Tuning an antibody Fv against a Paracoccus DUF1488 protein

The target is a DUF1488 domain-containing protein from Paracoccus: MTTTTADRNFIEISTCPGKAFFFVSLVADLGVDGEMYRQMVCTGRSYEEAIMRAEKAARAAGVAVVDRVV

The starting binder is an antibody Fv: VH: EVQLVESGGGLVQPGGSLRLSCVASGLISDTYIMSWVRQAPGKGLEWVSAIRLRSGRTYYSDSVKGRFTISRDSSMNTLYLQMDSLRVEDTAVYFCARSDGYRSGDYVIYNMYFEYWGQGTLVTVSS VL: QSVVTQPPSVSAAPGQKVTISCSGGSFKEFLFTASWYQQLPGTAPKLLIYDNIFRPSGIPDRFSGSKSGTSATLDITGLQTGDEADYYCGTFDISLSAVVFGGGTKLTVL

Structure prediction before any mutation:
């Protein structure tokens, strides 16, 4: 079964100890099985803001949200 | 500490060949992208080529495609750039650079920026 | 022509602030994420800023980055003579499967 590379893309929410931000990143397929890239799309100053921004980006891109915070 | 040390630069005539090496120290992982970035005298940075260490897939700028070949040794601590059919416009300092990645399940996820750079090796293509 | 553009030069006196821009006007906002590199005279580039805003360990906080739309900015405050260098922005371009660099900005400290 062949899965299209776009089906594996997602928006990731994450954080880093000691930082005042939550990160919202695109994780997207490089067109090769098992290889993806990550780039930060935006941040949130609170978890609620990050969730809201992540859901907006995910809807625009037609992908799921993966939450690494919880 | 991560170090990248390039070697193999020198003077070569147009149409000639040269092979560059980059030796990496520190933790070696198959989740890295290794790249060559060059800088002609007085000019800016130009990405040349990359290899994704896990898959072995290679990528080249249009300016070098078909003439340059990037590779690595089996231990992945040495990166090579074979340069054939050299032209005067290939004259530059050639830097080795590393982009990190990490495993997430069956995937490697790459950061698309250059965290570590070597000091460069000069290639001069001149009659 | 570079798909990302930077001013060719900027200058300011010691202690002042400079701002260096990087425009990726052909990128969608969602896909434009900048990294910044300092190249001191005669040396290799060094990463200053990644993911638009973050500093690697060892980079002082007088260097900061930001992004608005398809324009990224590097700010250097408390300017020192040792900051005199070329500064490059870079961004990943999926259509090329490569990082593309701006043309560089020469910072002169007067």
């Amino acid at each position: 079964m062949t899965t299209t590379t776009a089906d594996r893309n997602f928006i990731e929410i994450s954080t880093c100890p000691g930082k005042a931000f939550f990160f919202v990143s695109l994780v997207a397929d490089l067109g090769v099985d098992g290889e993806m890239y990550r780039q930060m799309v935006c941040t949130g100053r609170s978890y609620e803001e990050a969730i809201m921004r992540a859901e907006k980006a995910a809807r625009a891109a037609g992908v799921a949200v993966v939450d690494r915070v919880v | 500490e991560v170090q990248l040390v390039e070697s193999g630069g020198g003077l070569v005539q147009p149409g000639g060949s040269l092979r560059l090496s980059c030796v990496a120290s520190g933790l070696i992982s198959d989740t890295y992208i290794m790249s060559w970035v060059r800088q002609a005298p007085g000019k800016g940075l130009e990405w040349v080529s990359a290899i994704r260490l896990r898959s072995g897939r290679t990528y080249y700028s249009d300016s070098v495609k078909g003439r340059f070949t990037i590779s690595r040794d089996s231990s992945m601590n040495t990166l090579y750039l074979q340069m054939d059919s050299l032209r005067v416009e290939d004259t530059a300092v050639y830097f080795c650079a590393r982009s990190d990645g990490y495993r997430s399940g069956d995937y490697v996820i790459y950061n698309m920026y250059f965290e570590y750079w070597g000091q460069g090796t000069l290639v001069t293509v001149s009659s | 022509q570079s798909v990302v553009t930077q001013p060719p030069s900027v200058s300011a006196a010691p202690g002042q602030k400079v701002t260096i821009s990087c425009s990726g006007g052909s990128f969608k906002e969602f896909l434009f994420t900048a990294s910044w590199y300092q190249q001191l005279p005669g040396t290799a580039p060094k990463l200053l800023i990644y993911d638009n805003i973050f500093r690697p360990s060892g980079i002082p906080d007088r260097f900061s980055g930001s992004k608005s739309g398809t324009s990224a900015t590097l700010d250097i405050t408390g300017l020192q003579t040792g900051d005199e260098a070329d500064y490059y922005c870079g961004t990943f371009d999926i259509s090329l499967s490569a990082v593309v660099f701006g043309g560089g900005t020469k910072l002169t400290v007067l």

Binder residues are marked HC (heavy chain) or LC (light chain) and numbered sequentially along each chain. The site centres on target Leu30 through Val41, a loop leading into a strand. HC CDR-H3 pairs backbone to backbone with this stretch, CDR-H2 meets target Glu35, and the LC loops cover target Tyr37, Gln39 and Met40. All structures and binding effects here are computed and would need confirming by experiment.

LC Phe54, in CDR-L2, rests against target Phe23 and Met40. Will LC Phe54Val let the binder engage the target more strongly? Yes, stronger binding is predicted, and this mutant becomes the running best. Valine touches target Cys16 and Phe23, while LC Asn52 replaces LC Ile53 against target Met40. The smaller side chain may let the loop settle differently.

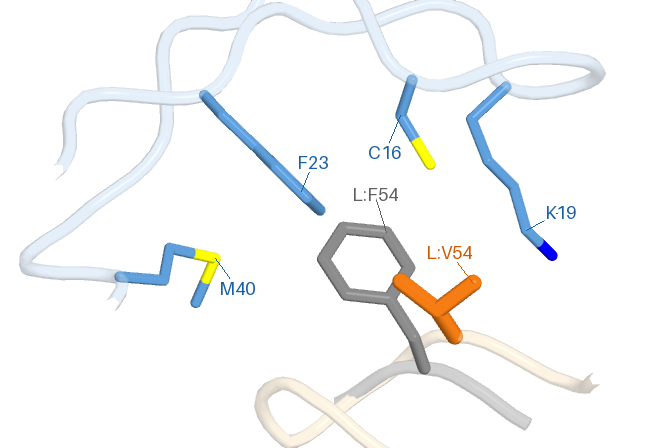
LC Phe54Val is shown with the old side chain in gray, the new one in orange, and target Cys16, Lys19, Phe23 and Met40 in blue. Dashes in these pictures mark polar contacts in a single prediction; the text counts only contacts that most of the models share.

LC Leu31, in CDR-L1, hydrogen-bonds through its backbone to target Gln39. Is LC Leu31Gln a good idea or a bad idea for binding? Neither, really: predicted binding holds steady, and leucine stays. Glutamine only grazes target Leu26 and Gln39. Contacts gained and lost elsewhere may roughly cancel.

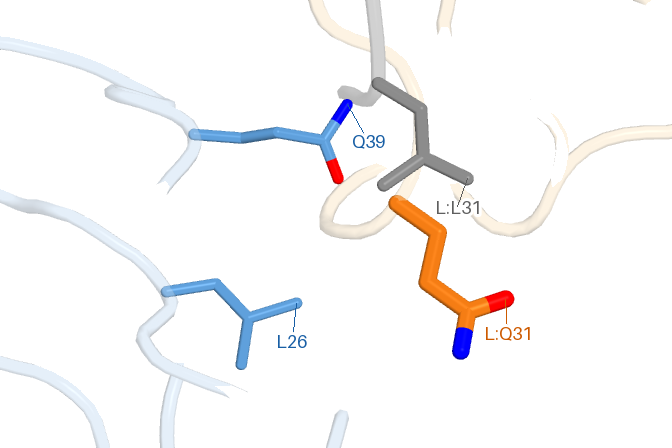
LC Leu31Gln is shown with target Leu26 and Gln39.

HC Ile109, in CDR-H3, lies against target Val27, Met36, Tyr37 and Arg38. Does HC Ile109Arg undermine what the running best already does well? Yes, predicted binding falls sharply, and the swap is dropped. The arginine cannot be placed reliably, so its contacts are unknown. A long, positive side chain probably suits neither this largely hydrophobic patch nor the nearby target Arg38.

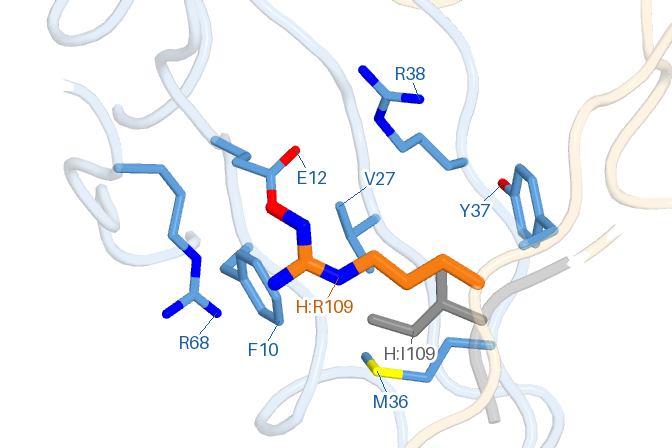
HC Ile109Arg is shown with target residues including Val27, Met36, Tyr37 and Arg38.

HC Tyr110, also in CDR-H3, touches target Leu30, hydrogen-bonds to target Glu35, and pairs its backbone with target Met36 and Arg38. Is HC Tyr110Leu affinity-enhancing, affinity-reducing or affinity-neutral? Strongly affinity-reducing in the prediction, so tyrosine stays. Leucine meets target Tyr37 instead, losing all those contacts, backbone pairing included. Hydrophobic bulk alone seems a poor substitute for the ring and its hydroxyl.

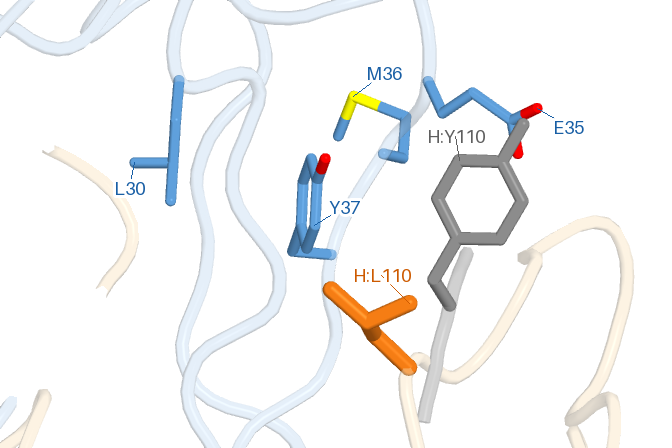
HC Tyr110Leu is shown with target Leu30, Glu35, Met36 and Tyr37.

HC Arg52, in CDR-H2, leans on target Leu30 and forms a salt bridge with target Glu35. Is HC Arg52Ser likely to harm binding? No, it is predicted to help, and it joins LC Val54 in the running best. Serine hydrogen-bonds to target Glu35, while HC Arg54 takes over the salt bridge and bonds to the backbone of target Asp33. A small polar residue probably gives this neighbouring arginine room to engage.

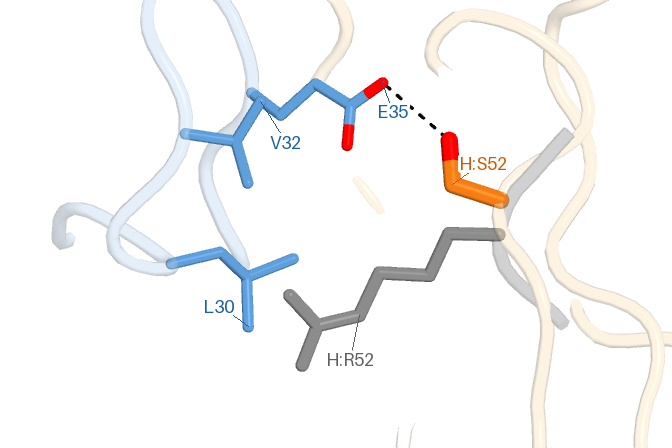
HC Arg52Ser is shown with target Leu30, Val32 and Glu35.

HC Tyr107 in CDR-H3 covers target Gly34 and Met36, LC Thr33 in CDR-L1 hydrogen-bonds to target Gln39 and the Met40 backbone, and LC Ile94 in CDR-L3 touches target Tyr37. Do HC Tyr107Arg, LC Thr33Ser and LC Ile94Gln together impair binding? No, modelled binding is left intact, and the running best stands. Arginine covers the same residues, serine keeps the backbone bond but loses the bond to target Gln39, and glutamine adds one to target Tyr37. Keeping most of the same partners may explain the tolerance.

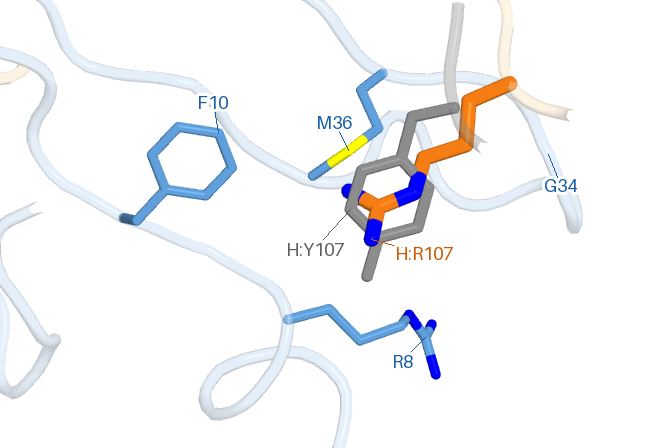
HC Tyr107Arg is shown with target Arg8, Phe10, Gly34 and Met36.

HC Asp106 in CDR-H3 just brushes target Gly34, LC Phe32 in CDR-L1 grazes target Gln39, and LC Ile94 rests on target Tyr37. Will HC Asp106Ser, LC Phe32Ala and LC Ile94Leu let the binder engage more strongly? No, weaker binding is predicted, and none is kept. Each new residue retains its partner, but HC Arg54 loses its salt bridge to target Glu35 and LC Thr33 its bond to target Gln39. Removing the ring might unsettle CDR-L1, though no single swap can be blamed.

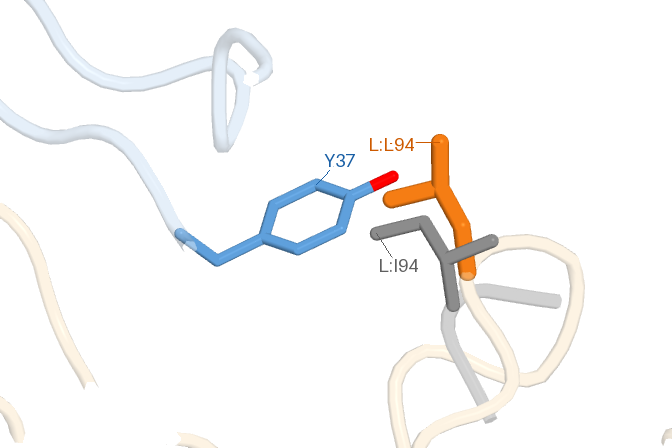
LC Ile94Leu is shown with target Tyr37.

LC Thr33 both touches and hydrogen-bonds to target Gln39 and Met40. Is LC Thr33Ser alone a good idea or a bad idea? Neither: computed binding is about the same, so the running best is unchanged. Serine still touches target Gln39, without the hydrogen bond, and still bonds to the target Met40 backbone. The threonine methyl group appears dispensable.

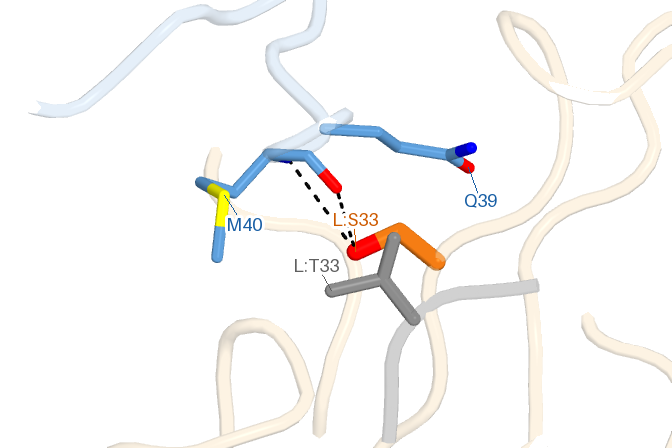
LC Thr33Ser is shown with target Gln39 and Met40.

LC Asp51, in CDR-L2, forms a salt bridge with target Arg38 and touches target Met40. Does LC Asp51Tyr undermine the running best? Yes, predicted binding weakens, and aspartate stays. Tyrosine lies against target Phe23, Arg38 and Met40 and hydrogen-bonds to that arginine. The added packing apparently cannot repay the lost charge pair, although the bridge from HC Arg54 to target Glu35 also disappears and may contribute.

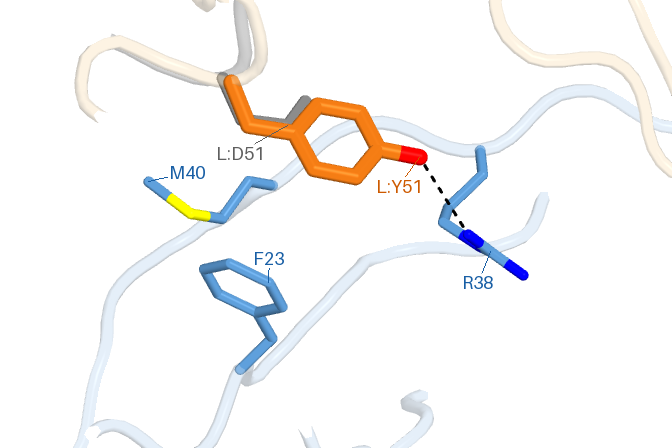
LC Asp51Tyr is shown with target Phe23, Arg38 and Met40.

LC Leu31 bonds through its backbone to target Gln39, LC Thr33 engages target Gln39 and Met40, and LC Val54 touches target Phe23. How would you categorise LC Leu31Asp, LC Thr33Ser and LC Val54Phe together: affinity-enhancing, affinity-reducing or affinity-neutral? Affinity-enhancing, by prediction, and all three enter the running best, restoring the original LC Phe54. The new residues keep much the same partners, while HC Ile109 regains target Met36 and Tyr37 and LC Phe30 reaches target Ala60. The gain may reflect a subtle reseating of the interface, and no one swap can claim it.

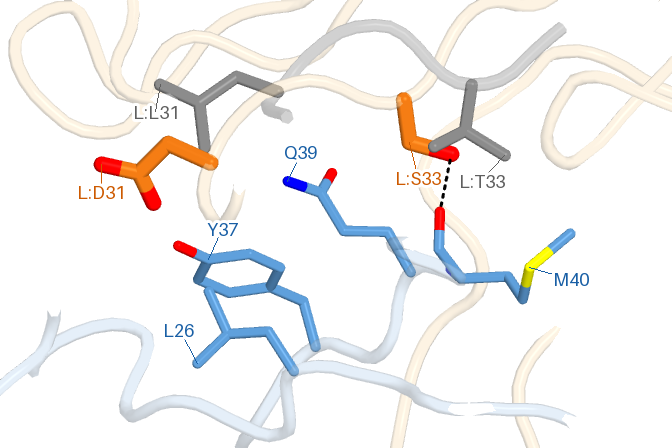
LC Thr33Ser and LC Leu31Asp are shown with target Leu26, Tyr37, Gln39 and Met40.

LC Asp31 now makes the backbone bond to target Gln39. Is LC Asp31Gln likely to be harmful? No, it is predicted to be neutral, and aspartate remains. Glutamine makes the same bond, which suggests that a negative charge is not needed here.

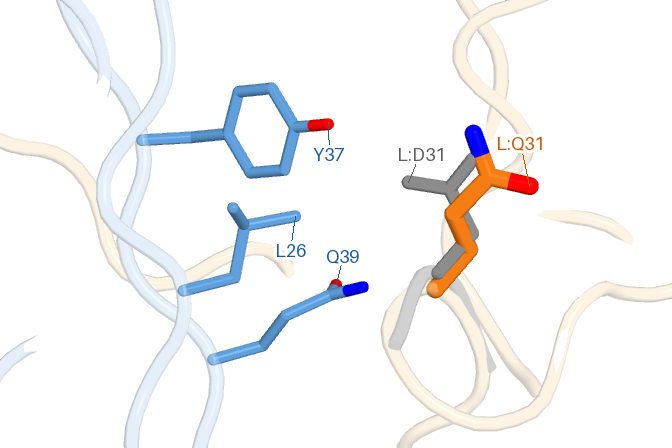
LC Asp31Gln is shown with target Leu26, Tyr37 and Gln39.

HC Tyr110 still meets target Leu30 and Glu35 with its side chain, and target Met36 and Arg38 with its backbone. Does HC Tyr110Gly impair binding? Yes, modelled binding is severely impaired, and the mutant is set aside. Glycine keeps the backbone pairing but loses the side-chain contacts. Since leucine loses them too, they probably matter greatly, and glycine may also loosen the loop.

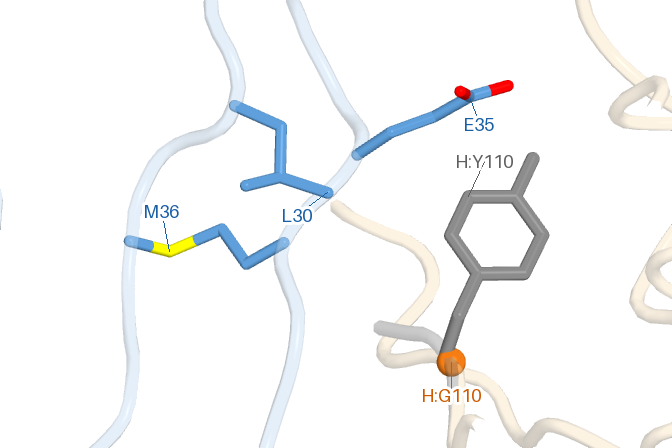
HC Tyr110Gly is shown with target Leu30, Glu35 and Met36.

HC Asp106 makes only glancing contact with target Gly34. Will HC Asp106Glu let the binder engage more strongly? No, about as strongly in the prediction, so it is not carried forward. Glutamate is just as peripheral and has the same charge, which likely explains the lack of effect.

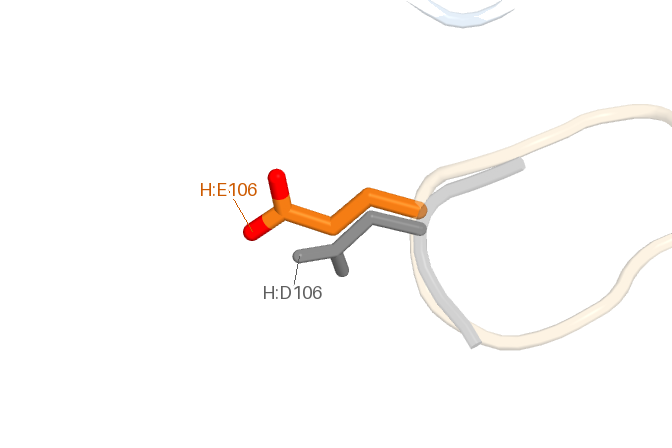
HC Asp106Glu is shown with no target residue close enough to draw.

LC Phe32 scarcely reaches target Gln39. Is LC Phe32Tyr a good idea or a bad idea? A bad idea by prediction: binding drops steeply, and phenylalanine stays. Tyrosine only skims target Gln39, Met40 and Val41, while LC Asp51 loses a bond to the target Met40 backbone and LC Phe92 loses target Leu30. The direct contacts do not explain so large a drop. The added hydroxyl may disturb how the LC loops fit together.

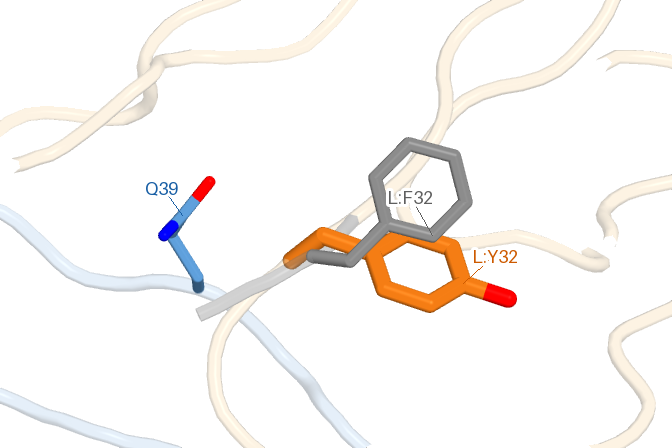
LC Phe32Tyr is shown with target Gln39.

LC Phe92, in CDR-L3, spans target Leu30 and Tyr37. Does LC Phe92Val undermine the running best? Yes, binding is expected to weaken, and the swap is not kept. Valine retains only target Tyr37, probably because it is too short to reach both.

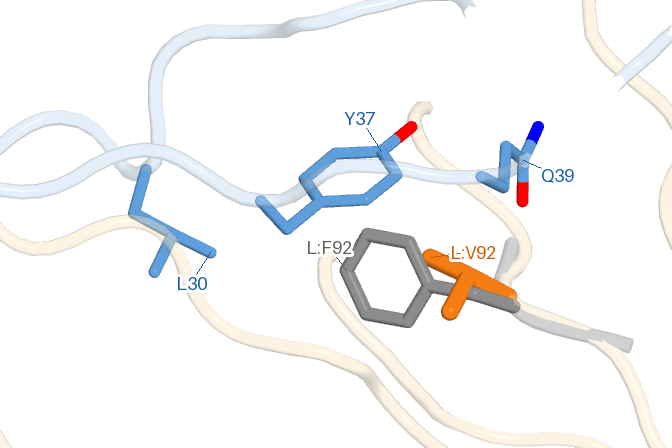
LC Phe92Val is shown with target Leu30, Tyr37 and Gln39.

The best design overall carries HC Arg52Ser, LC Leu31Asp and LC Thr33Ser. It is predicted to bind far better than the start, with a confidently modelled interface.

Its sequence is: VH: EVQLVESGGGLVQPGGSLRLSCVASGLISDTYIMSWVRQAPGKGLEWVSAISLRSGRTYYSDSVKGRFTISRDSSMNTLYLQMDSLRVEDTAVYFCARSDGYRSGDYVIYNMYFEYWGQGTLVTVSS VL: QSVVTQPPSVSAAPGQKVTISCSGGSFKEFDFSASWYQQLPGTAPKLLIYDNIFRPSGIPDRFSGSKSGTSATLDITGLQTGDEADYYCGTFDISLSAVVFGGGTKLTVL

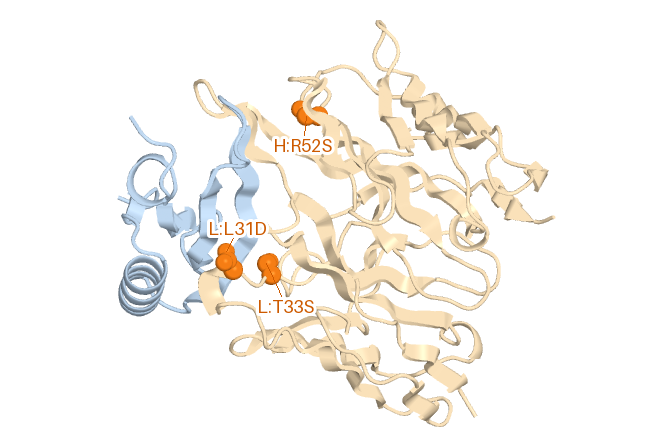
The final complex is shown with the target in pale blue, the binder in pale orange, and side chains that differ from the start as orange spheres.

The predictions favor a binder whose CDR-H3 pairs with the target backbone from Gly34 to Arg38, with a hydrophobic HC Ile109 on the strand and HC Tyr110 reaching target Leu30 and Glu35. Around that glutamate, they favor a small hydrogen-bonding HC Ser52, with HC Arg54 supplying the charge. On the light chain, they favor a small hydroxyl residue at LC 33 facing the target Met40 backbone, aspartate over tyrosine at LC 51, and phenylalanine at LC 32 and LC 92. LC 31 and HC 106 look more forgiving, and both valine and phenylalanine appear at LC 54 in improved mutants.

The swaps predicted to cost binding, and so to avoid, are arginine at HC 109, loss of the ring at HC 110 or LC 92, and tyrosine at LC 51 or at LC 32, however little that last position touches the target.